Target, a DUF1798 domain-containing protein: MLSKENLDLKTYNEKLLRLNEEAESYYINQVRKEGYEPDFFGVVKPFADRVKETSENWKPLAEAFVLKTKPKHLYPIQITHTFDNLEVVAIKSFYPKTGLKKQIETFKSVAFVLNQLNQLLDEEQDTTHH

Starting design, a minibinder of 92 residues: NIREEAFKIIRELVKALNKDGPPDLDKFKSLLKKLIKLIKKVDDPEFLEFLEKALQDMIEGYEFMIALNKEDEEEEEEEEEEEEEEEEEEEE

Backbone model:
Amino acid sequence: MLSKENLDLKTYNEKLLRLNEEAESYYINQVRKEGYEPDFFGVVKPFADRVKETSENWKPLAEAFVLKTKPKHLYPIQITHTFDNLEVVAIKSFYPKTGLKKQIETFKSVAFVLNQLNQLLDEEQDTTHH
Amino acid sequence: NIREEAFKIIRELVKALNKDGPPDLDKFKSLLKKLIKLIKKVDDPEFLEFLEKALQDMIEGYEFMIALNKEDEEEEEEEEEEEEEEEEEEEE
Repeated sequence: MLSKENLDLKTYNEKLLRLNEEAESYYINQVRKEGYEPDFFGVVKPFADRVKETSENWKPLAEAFVLKTKPKHLYPIQITHTFDNLEVVAIKSFYPKTGLKKQIETFKSVAFVLNQLNQLLDEEQDTTHH
Repeated sequence: NIREEAFKIIRELVKALNKDGPPDLDKFKSLLKKLIKLIKKVDDPEFLEFLEKALQDMIEGYEFMIALNKEDEEEEEEEEEEEEEEEEEEEE
């Protein structure tokens, strides 16, 4: 069984993964359509608030996990970069002037790290289970 | 009246936040200053509470627009650098 901190980390990590997927889906399917206008108070701010709250709780737990377990291919700098990229997701996903290629790469970069962390948390559960 | 003027300013601020395009930060800031000035004239406690909450939300919107503008400028600079590198490689 994961520690409370690792269980909380897994919960926040999965929530961020869902938020990133929601932003990508909305960006591709709604924001890129002709005639779209941002809806700051109805859509953008509520989403950005959820990302900010979740990522701020996630980051210290993710950093601590990586520093403690020292996984082979996940470093603390990648946690910092993912945190910064989540801010980009929250800010730029809802404004059509964002470059399509760069934004898609940002969604992929975030998803890659979050999925990798989920896998490491699952592996930690298997090796430390009582 | 004061209530009508406040709602007009709020509608203009919301319209600016919902615009896709370069933000007019100076105009947004000017509207915020007008709202602050108007709030000082409000005597109704419930309306004052509404306006102070609306002002806080609009200040958050202003900070968001600043962040959005900064990220767009950084993205444009990165794309220009990549294009210059590709042109140099092709000429070699």

The site on the target combined a hydrophobic patch with a positively charged rim. The patch was built from helical residues F40, F41, V44 and I91, together with P38, Y95 and P96 from neighbouring loops, and the rim from K45, K92, K97 and K102. The binder met this surface with the end of helix 1, the loop after it, and one face of the long helix 3. All structures here were predicted, and every effect on binding was judged by computation from the modelled interface, with nothing measured.

Round 1 made the changes L17V+G61A in the binder. L17, in helix 1, lay against target F40 and F41 and made a backbone hydrogen bond to target Y95, while G61, in helix 3, just grazed F40. The modelled interaction became far weaker, and the starting design was kept. The variant could not be placed reliably on the target. A shorter valine may have fallen short of the aromatic rings, or the added methyl at position 61 may have crowded them.

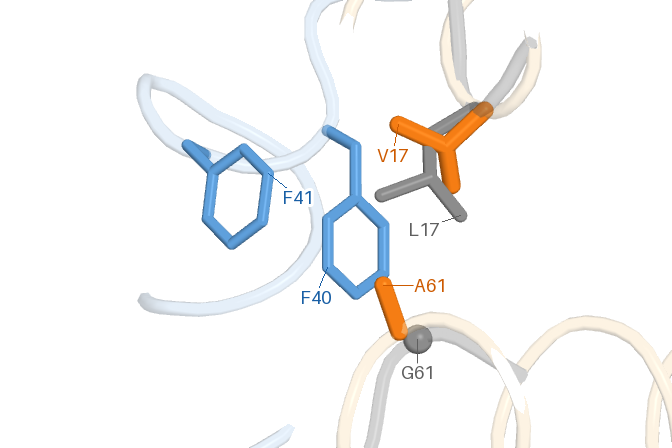
L17V+G61A beside target F40 and F41, with old side chains in gray, new ones in orange and target residues in blue. These views use one predicted model apiece and draw its polar contacts as dashes; the text follows the consensus of the predictions, so the two can differ.

Round 2 tried D20V in the binder's loop, where the aspartate rested on target P38, P96 and K97. The modelled interaction grew stronger, and this became the best design so far. The valine stayed on the prolines, left K97 and reached target Y36. Proline and tyrosine rings offer largely nonpolar surfaces, so they probably suited a small hydrophobic group better than a carboxylate, which is costly to withdraw from water.

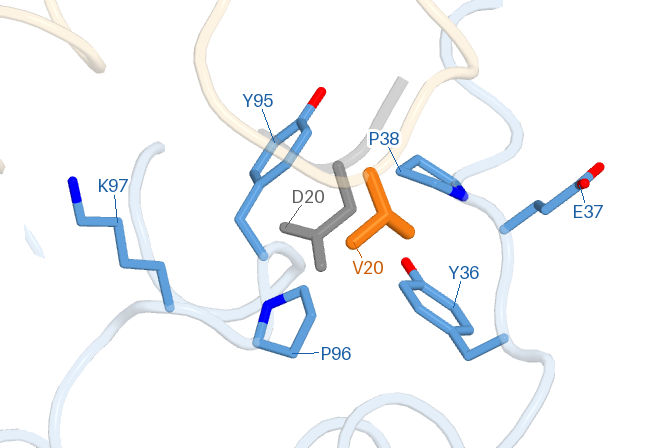
D20V among target Y36, P38, P96 and K97.

In round 3, N18K+E60Y altered two polar binder residues. N18 sat on target P38 and hydrogen-bonded to the backbone of target F40, and E60 formed a salt bridge with target K45. The result was a much weaker modelled interaction. No dependable arrangement of the complex emerged, so either the backbone bond or the charge pair, or both, could have been the costly loss.

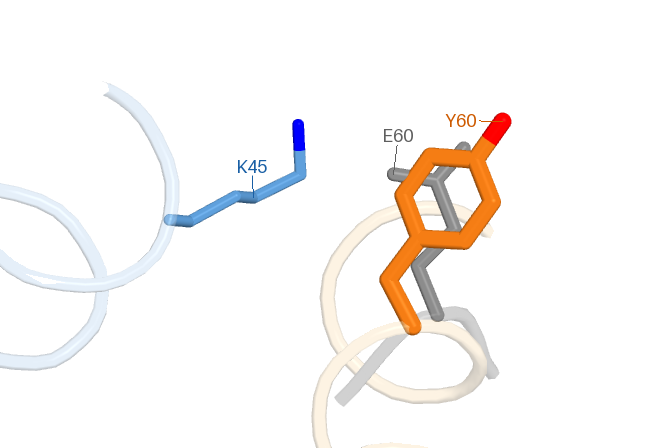
E60Y near target K45, with the variant laid onto the earlier design's pose.

Round 4 brought M58F+E75D to helix 3. M58 touched target F41, while E75 paired with target K92, hydrogen-bonded to the backbone of target G99 and leaned on target K102. The pair weakened the modelled interaction. F58 still met F41, though binder V14 no longer did, and D75 formed salt bridges with K92 and K102 but lacked the bond to G99. Aspartate, one methylene shorter, may have preserved the charge without the necessary reach.

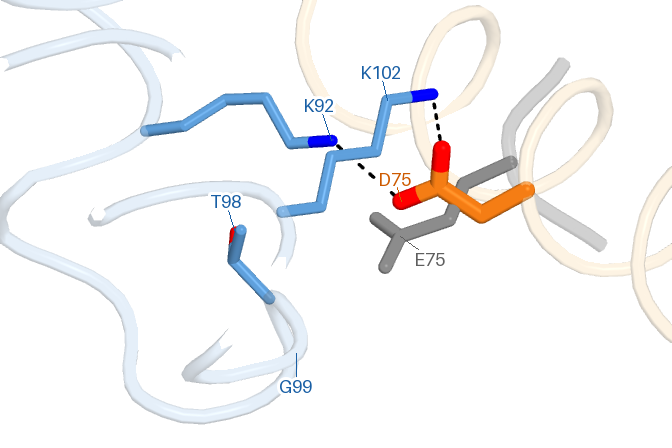
E75D with target K92, T98, G99 and K102.

Round 5 combined I9T+G61A. Binder I9, in helix 1, had no lasting contact with the target, and G61 lay at the very edge of target F40. The modelled interaction weakened sharply. T9 remained clear of the target, whereas A61 now pressed on F40, so an added contact was no guarantee of improvement. Crowding at position 61 would also fit round 1, although threonine might separately have disturbed the binder's own fold.

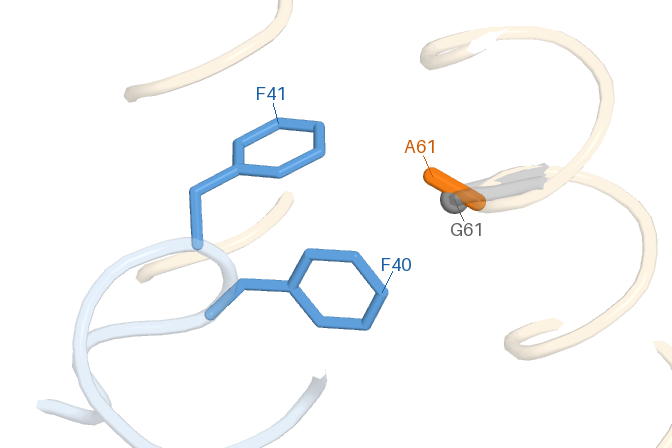
G61A next to target F40 and F41.

The changes in round 6 were V20F+F64I. Binder V20 nestled against target Y36, P38 and P96, and binder F64 occupied the middle of the patch, among target F40, V44, I91 and Y95. A far weaker modelled interaction followed, with no trustworthy placement of the binder. Isoleucine may have been unable to fill the space of a broad aromatic ring, and phenylalanine may have been too large for the loop.

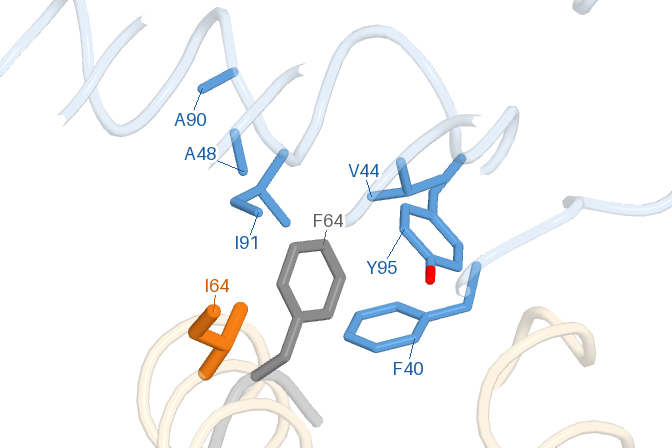
F64I amid target F40, V44, I91 and Y95.

Round 7 tested F64M+E71D, replacing the same central ring and a glutamate that lay along target K92. The modelled interaction lost a great deal of strength. M64 held target F40 and I91 but not V44 or Y95, and D71 still touched K92. The binder also shifted, bringing its L68 onto K92 and breaking the salt bridge between its E76 and target K97. A flexible methionine plausibly anchored helix 3 less well than the ring had.

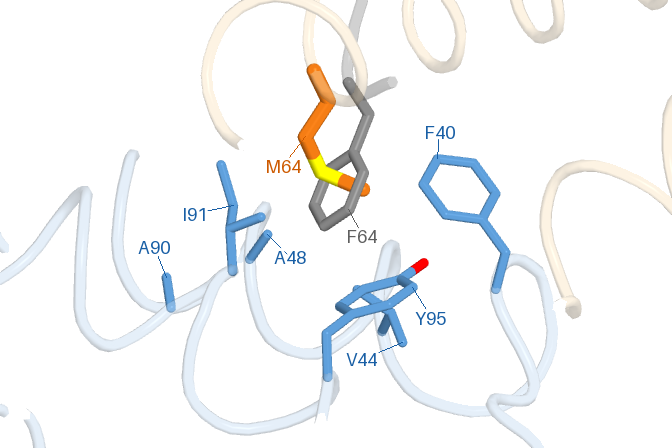
F64M with target F40, V44, I91 and Y95 around it.

Round 8 introduced V14T+D72F. In the best design so far, V14 of helix 1 touched target F41, and D72 of helix 3 rested against target K97. This time the modelled interaction became stronger, and both changes were carried forward alongside D20V. T14 only brushed F41, while F72 spread over target Y95, K97 and T98. The wider packing on that loop seemed the likelier source of the gain, but neither change was tested alone.

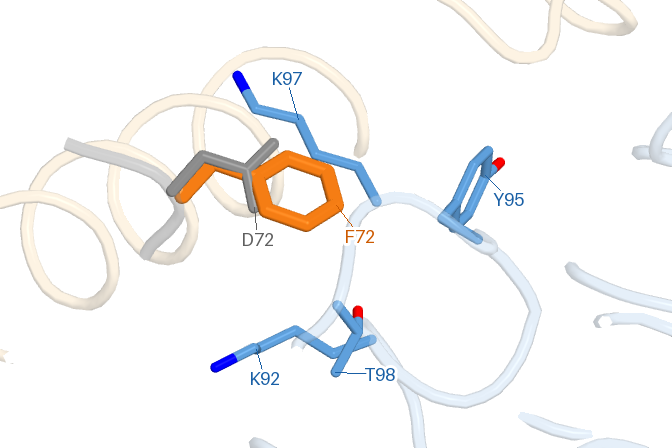
D72F beside target K92, Y95, K97 and T98.

In round 9, M58F+G61F placed aromatic rings where binder M58 had touched target F41 and G61 had skimmed target F40. The modelled interaction came out far weaker. F61 did settle on F40, but F58 made no stable contact, binder L17 lost F40, and binder F72 lost target Y95. A large group at position 61 probably acted as a wedge, in keeping with both rounds that put alanine there.

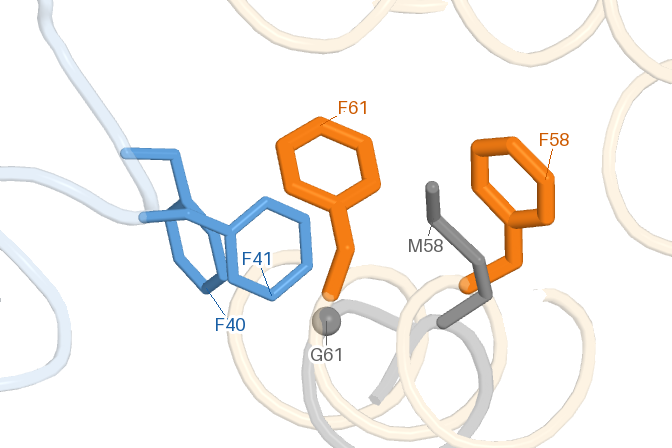
M58F+G61F opposite target F40 and F41.

Round 10 made N18Y+F72H. Binder N18 supplied the hydrogen bond to the target's F40 backbone, and F72 covered target Y95, K97 and T98. These changes greatly weakened the modelled interaction, and the binder's position became uncertain. Tyrosine was unlikely to reproduce the geometry of a short amide, and histidine offered the target loop a more polar ring, so either could have contributed.

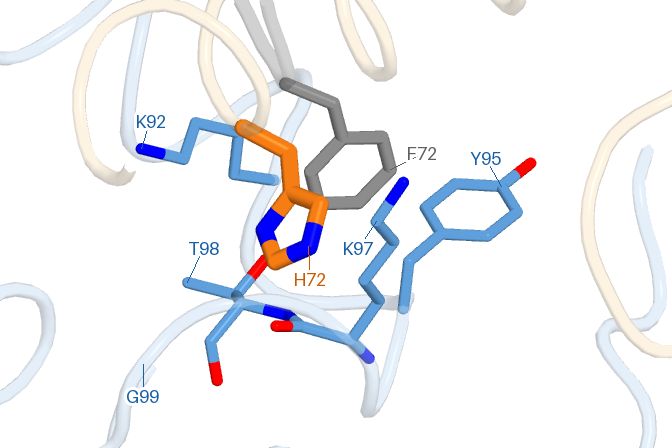
F72H near target Y95, K97 and T98, with the variant superimposed on the earlier design's pose.

Round 11 paired changes at opposite ends of the interface, N18L+E78A. N18 lay on target P38 and bonded to the F40 backbone, while E78 made a salt bridge with target K102. Again the modelled interaction was much weaker, and no reliable complex was obtained. Leucine is close to asparagine in size but its side chain cannot hydrogen-bond, which hinted that the amide mattered. Removing the charge at position 78 was an equally possible cause.

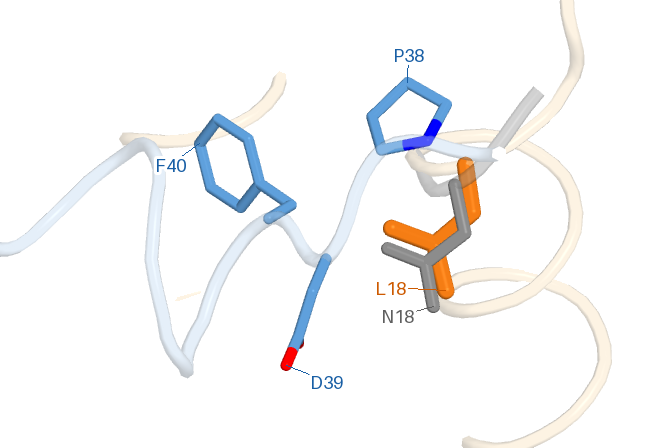
N18L by target P38, D39 and F40, with the variant overlaid on the earlier design's pose.

With N18R+F64Y, round 12 replaced that same asparagine and added a hydroxyl to the binder ring seated among target F40, V44, I91 and Y95. The strength of the modelled interaction fell steeply. R18 scarcely reached target E37 and P38 and made no bond to F40. Y64 gained a hydrogen bond to the backbone of I91 but gave up Y95. The new bond apparently did not repay what was lost.

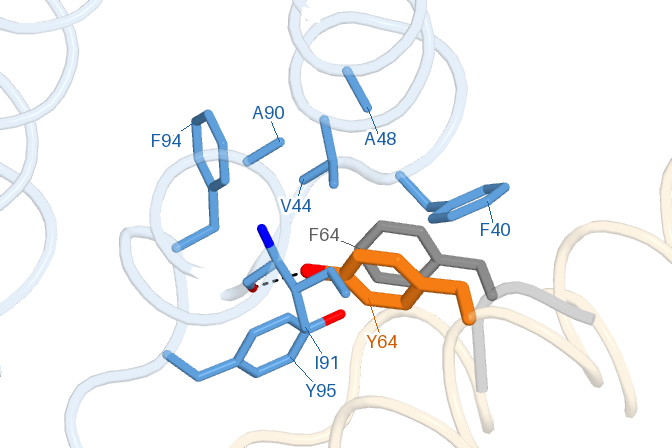
F64Y among target F40, V44, I91, F94 and Y95.

Round 13 tried F72W+E75I. Binder F72 lay over target Y95, K97 and T98, and E75 engaged target K92 and the G99 backbone. The modelled interaction turned far weaker. W72 hardly met Y95, and I75 lay against K92 and K97 without the former polar bonds. Binder E78 switched from target K102 to K92, while binder E81 and E85 paired with target K102 and K101, respectively. Such replacement salt bridges seemed a poor substitute for the original fit against the loop.

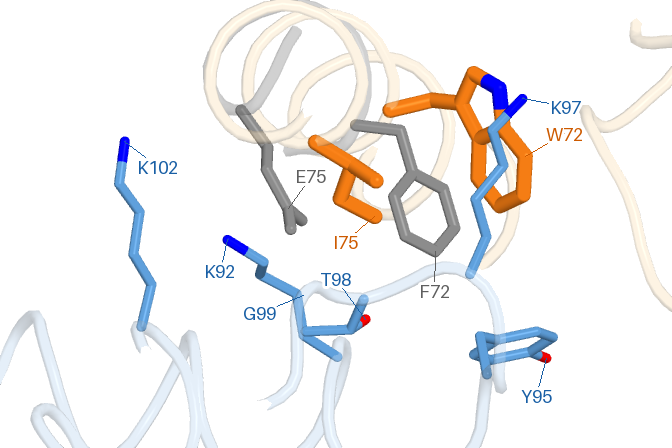
F72W+E75I with target K92, Y95, K97, T98, G99 and K102.

Round 14 consisted of T14A+E60Q. Binder T14 was in faint contact with target F41, and E60 both lay against target K45 and paired with its charge. Though chemically modest, the changes left the modelled interaction much weaker. A14 had no consistent contact, and Q60 retained only a hydrogen bond to K45. As in round 3, losing the negative charge was a plausible cause, but the accompanying change could not be excluded.

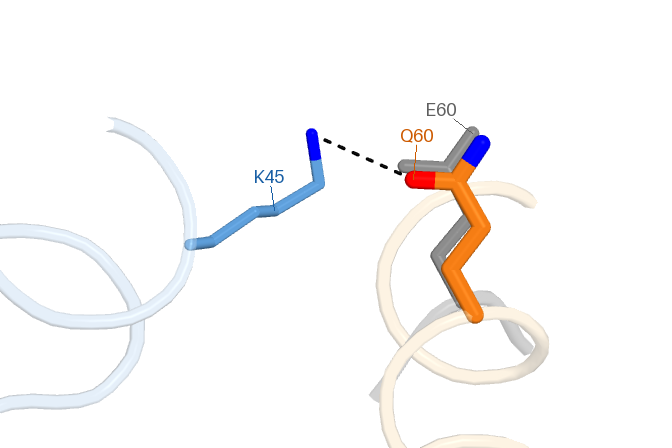
E60Q facing target K45.

In round 15 the changes were F64Y+E76Y, affecting the binder's central ring and a glutamate paired with target K97. The modelled interaction weakened greatly. Y64 again hydrogen-bonded to the backbone of target I91, this time keeping target Y95 but losing V44, and Y76 found no steady partner. Binder L17 gained a backbone hydrogen bond to Y95, while binder F72 came away from it. Both tyrosine variants suggested that the patch accommodated a hydroxyl poorly, although each carried a second change.

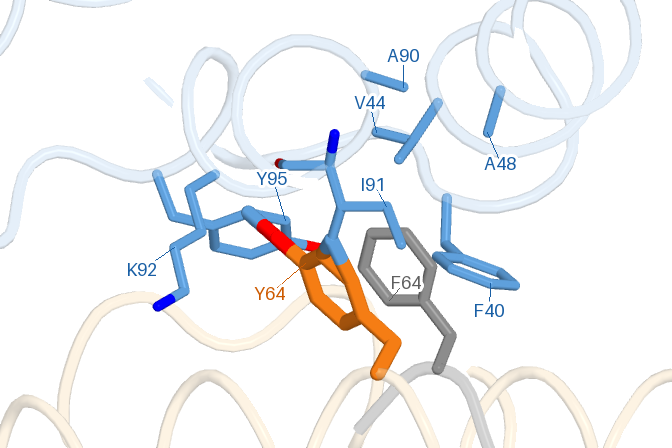
F64Y beside target F40, V44, I91, K92 and Y95.

Round 16 made the single change M65F, at a helix 3 position with no persistent target contact. The modelled interaction was essentially unchanged, and methionine was retained. F65 did reach target F40 and Y95, so the contacts alone did not explain the lack of a gain.

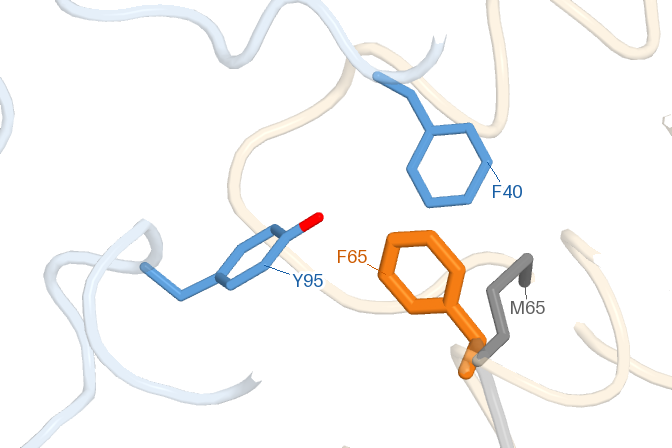
M65F next to target F40 and Y95.

Round 17 tested L17K+E75W. Binder L17 rested on target F40 and F41, and E75 held target K92 and the G99 backbone. The outcome was a far weaker modelled interaction, without a credible docked structure. Lysine would have brought a charge onto aromatic surface, and tryptophan removed one from beside a target lysine, so both were probably mismatched to their surroundings.

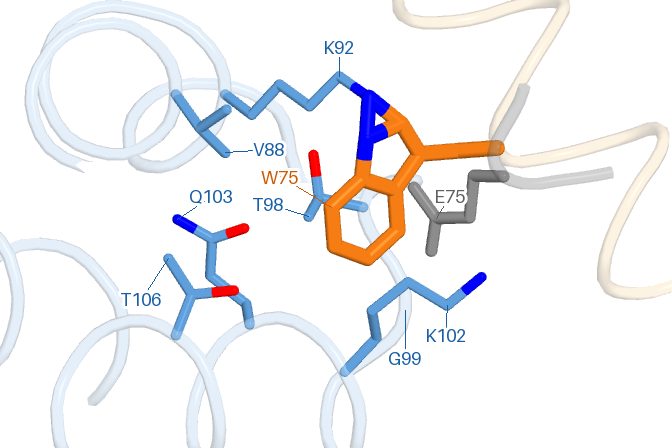
E75W among target V88, K92, T98, G99 and K102.

Round 18 made E90D, near the end of helix 3, where the binder's glutamate had no regular contact with the target. The modelled interaction stayed about the same, and the change was not kept. The aspartate was likewise unengaged, and presumably the length of this side chain mattered little away from the interface.

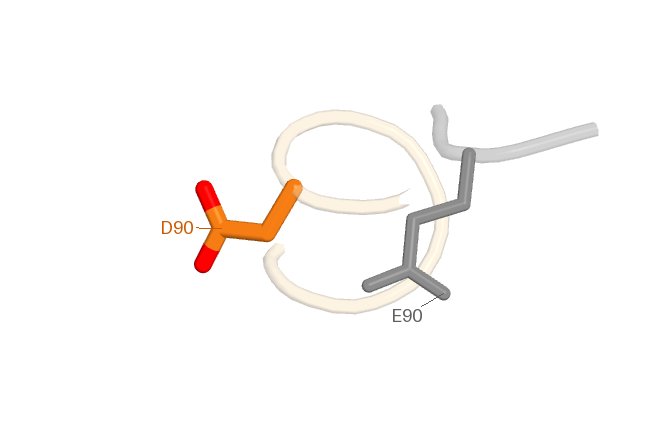
E90D, with the old binder laid onto the new pose and no target residue close enough to be drawn.

Round 19 introduced V20P+F72L. Binder V20 touched target Y36, P38 and P96, and F72 touched target Y95, K97 and T98. The modelled interaction got stronger, and both changes were adopted. P20 kept P38 and P96, L72 rested on T98 alone, and binder M65 now met target F40. The changed residues thus touched less of the target than before. Proline may have stiffened the loop, or the smaller leucine may have let helix 3 settle, but their contributions could not be separated.

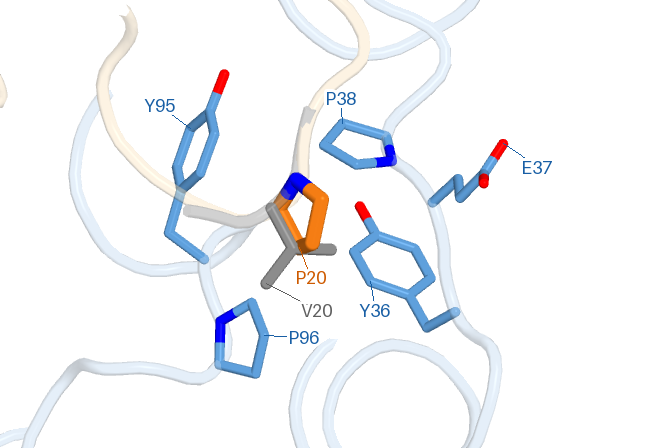
V20P with target Y36, E37, P38, Y95 and P96.

The best design overall came from round 19: NIREEAFKIIRELTKALNKPGPPDLDKFKSLLKKLIKLIKKVDDPEFLEFLEKALQDMIEGYEFMIALNKELEEEEEEEEEEEEEEEEEEEE

It differed from the start by V14T+D20P+D72L. Its modelled interaction was far stronger than that of the starting design, and its interface was predicted with confidence.

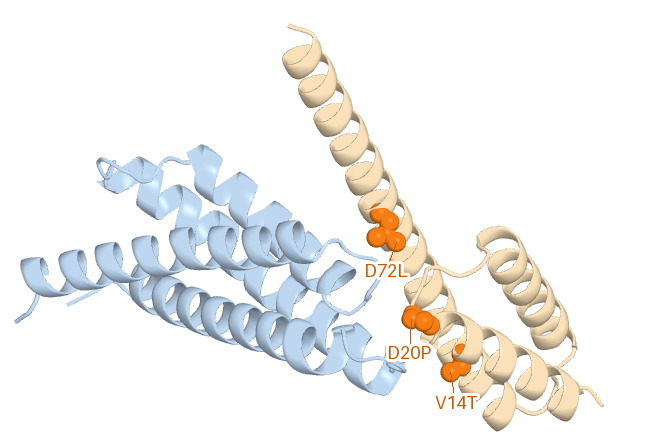
The whole final complex, with the target in pale blue, the binder in pale orange and the side chains of V14T+D20P+D72L as orange spheres.

Taken together, the predictions favored a hydrophobic centre with closely fitted shapes. Binder L17 lay on target F40 and F41, binder D57 and M58 on F41, and binder F64 across target F40, V44, I91 and Y95, flanked by binder M65 and L68. At the edges, the favored designs replaced aspartate with nonpolar residues: a compact valine or proline at binder position 20, against the target's prolines, and leucine or phenylalanine at position 72, against the loop around target T98. They also kept specific polar partners, namely binder N18 for the target's F40 backbone, E60 for target K45, E75 for target K92 and the G99 backbone, and E78 for target K102.

The predictions disfavored every variant that enlarged binder G61 or replaced L17, N18, F64 or those glutamates. Because these changes all came in pairs, the case against any one of them remained an inference. What the predictions favored most consistently was to preserve the central packing and polar anchors, leave room beside target F40, and offer the target's loops nonpolar side chains of moderate size.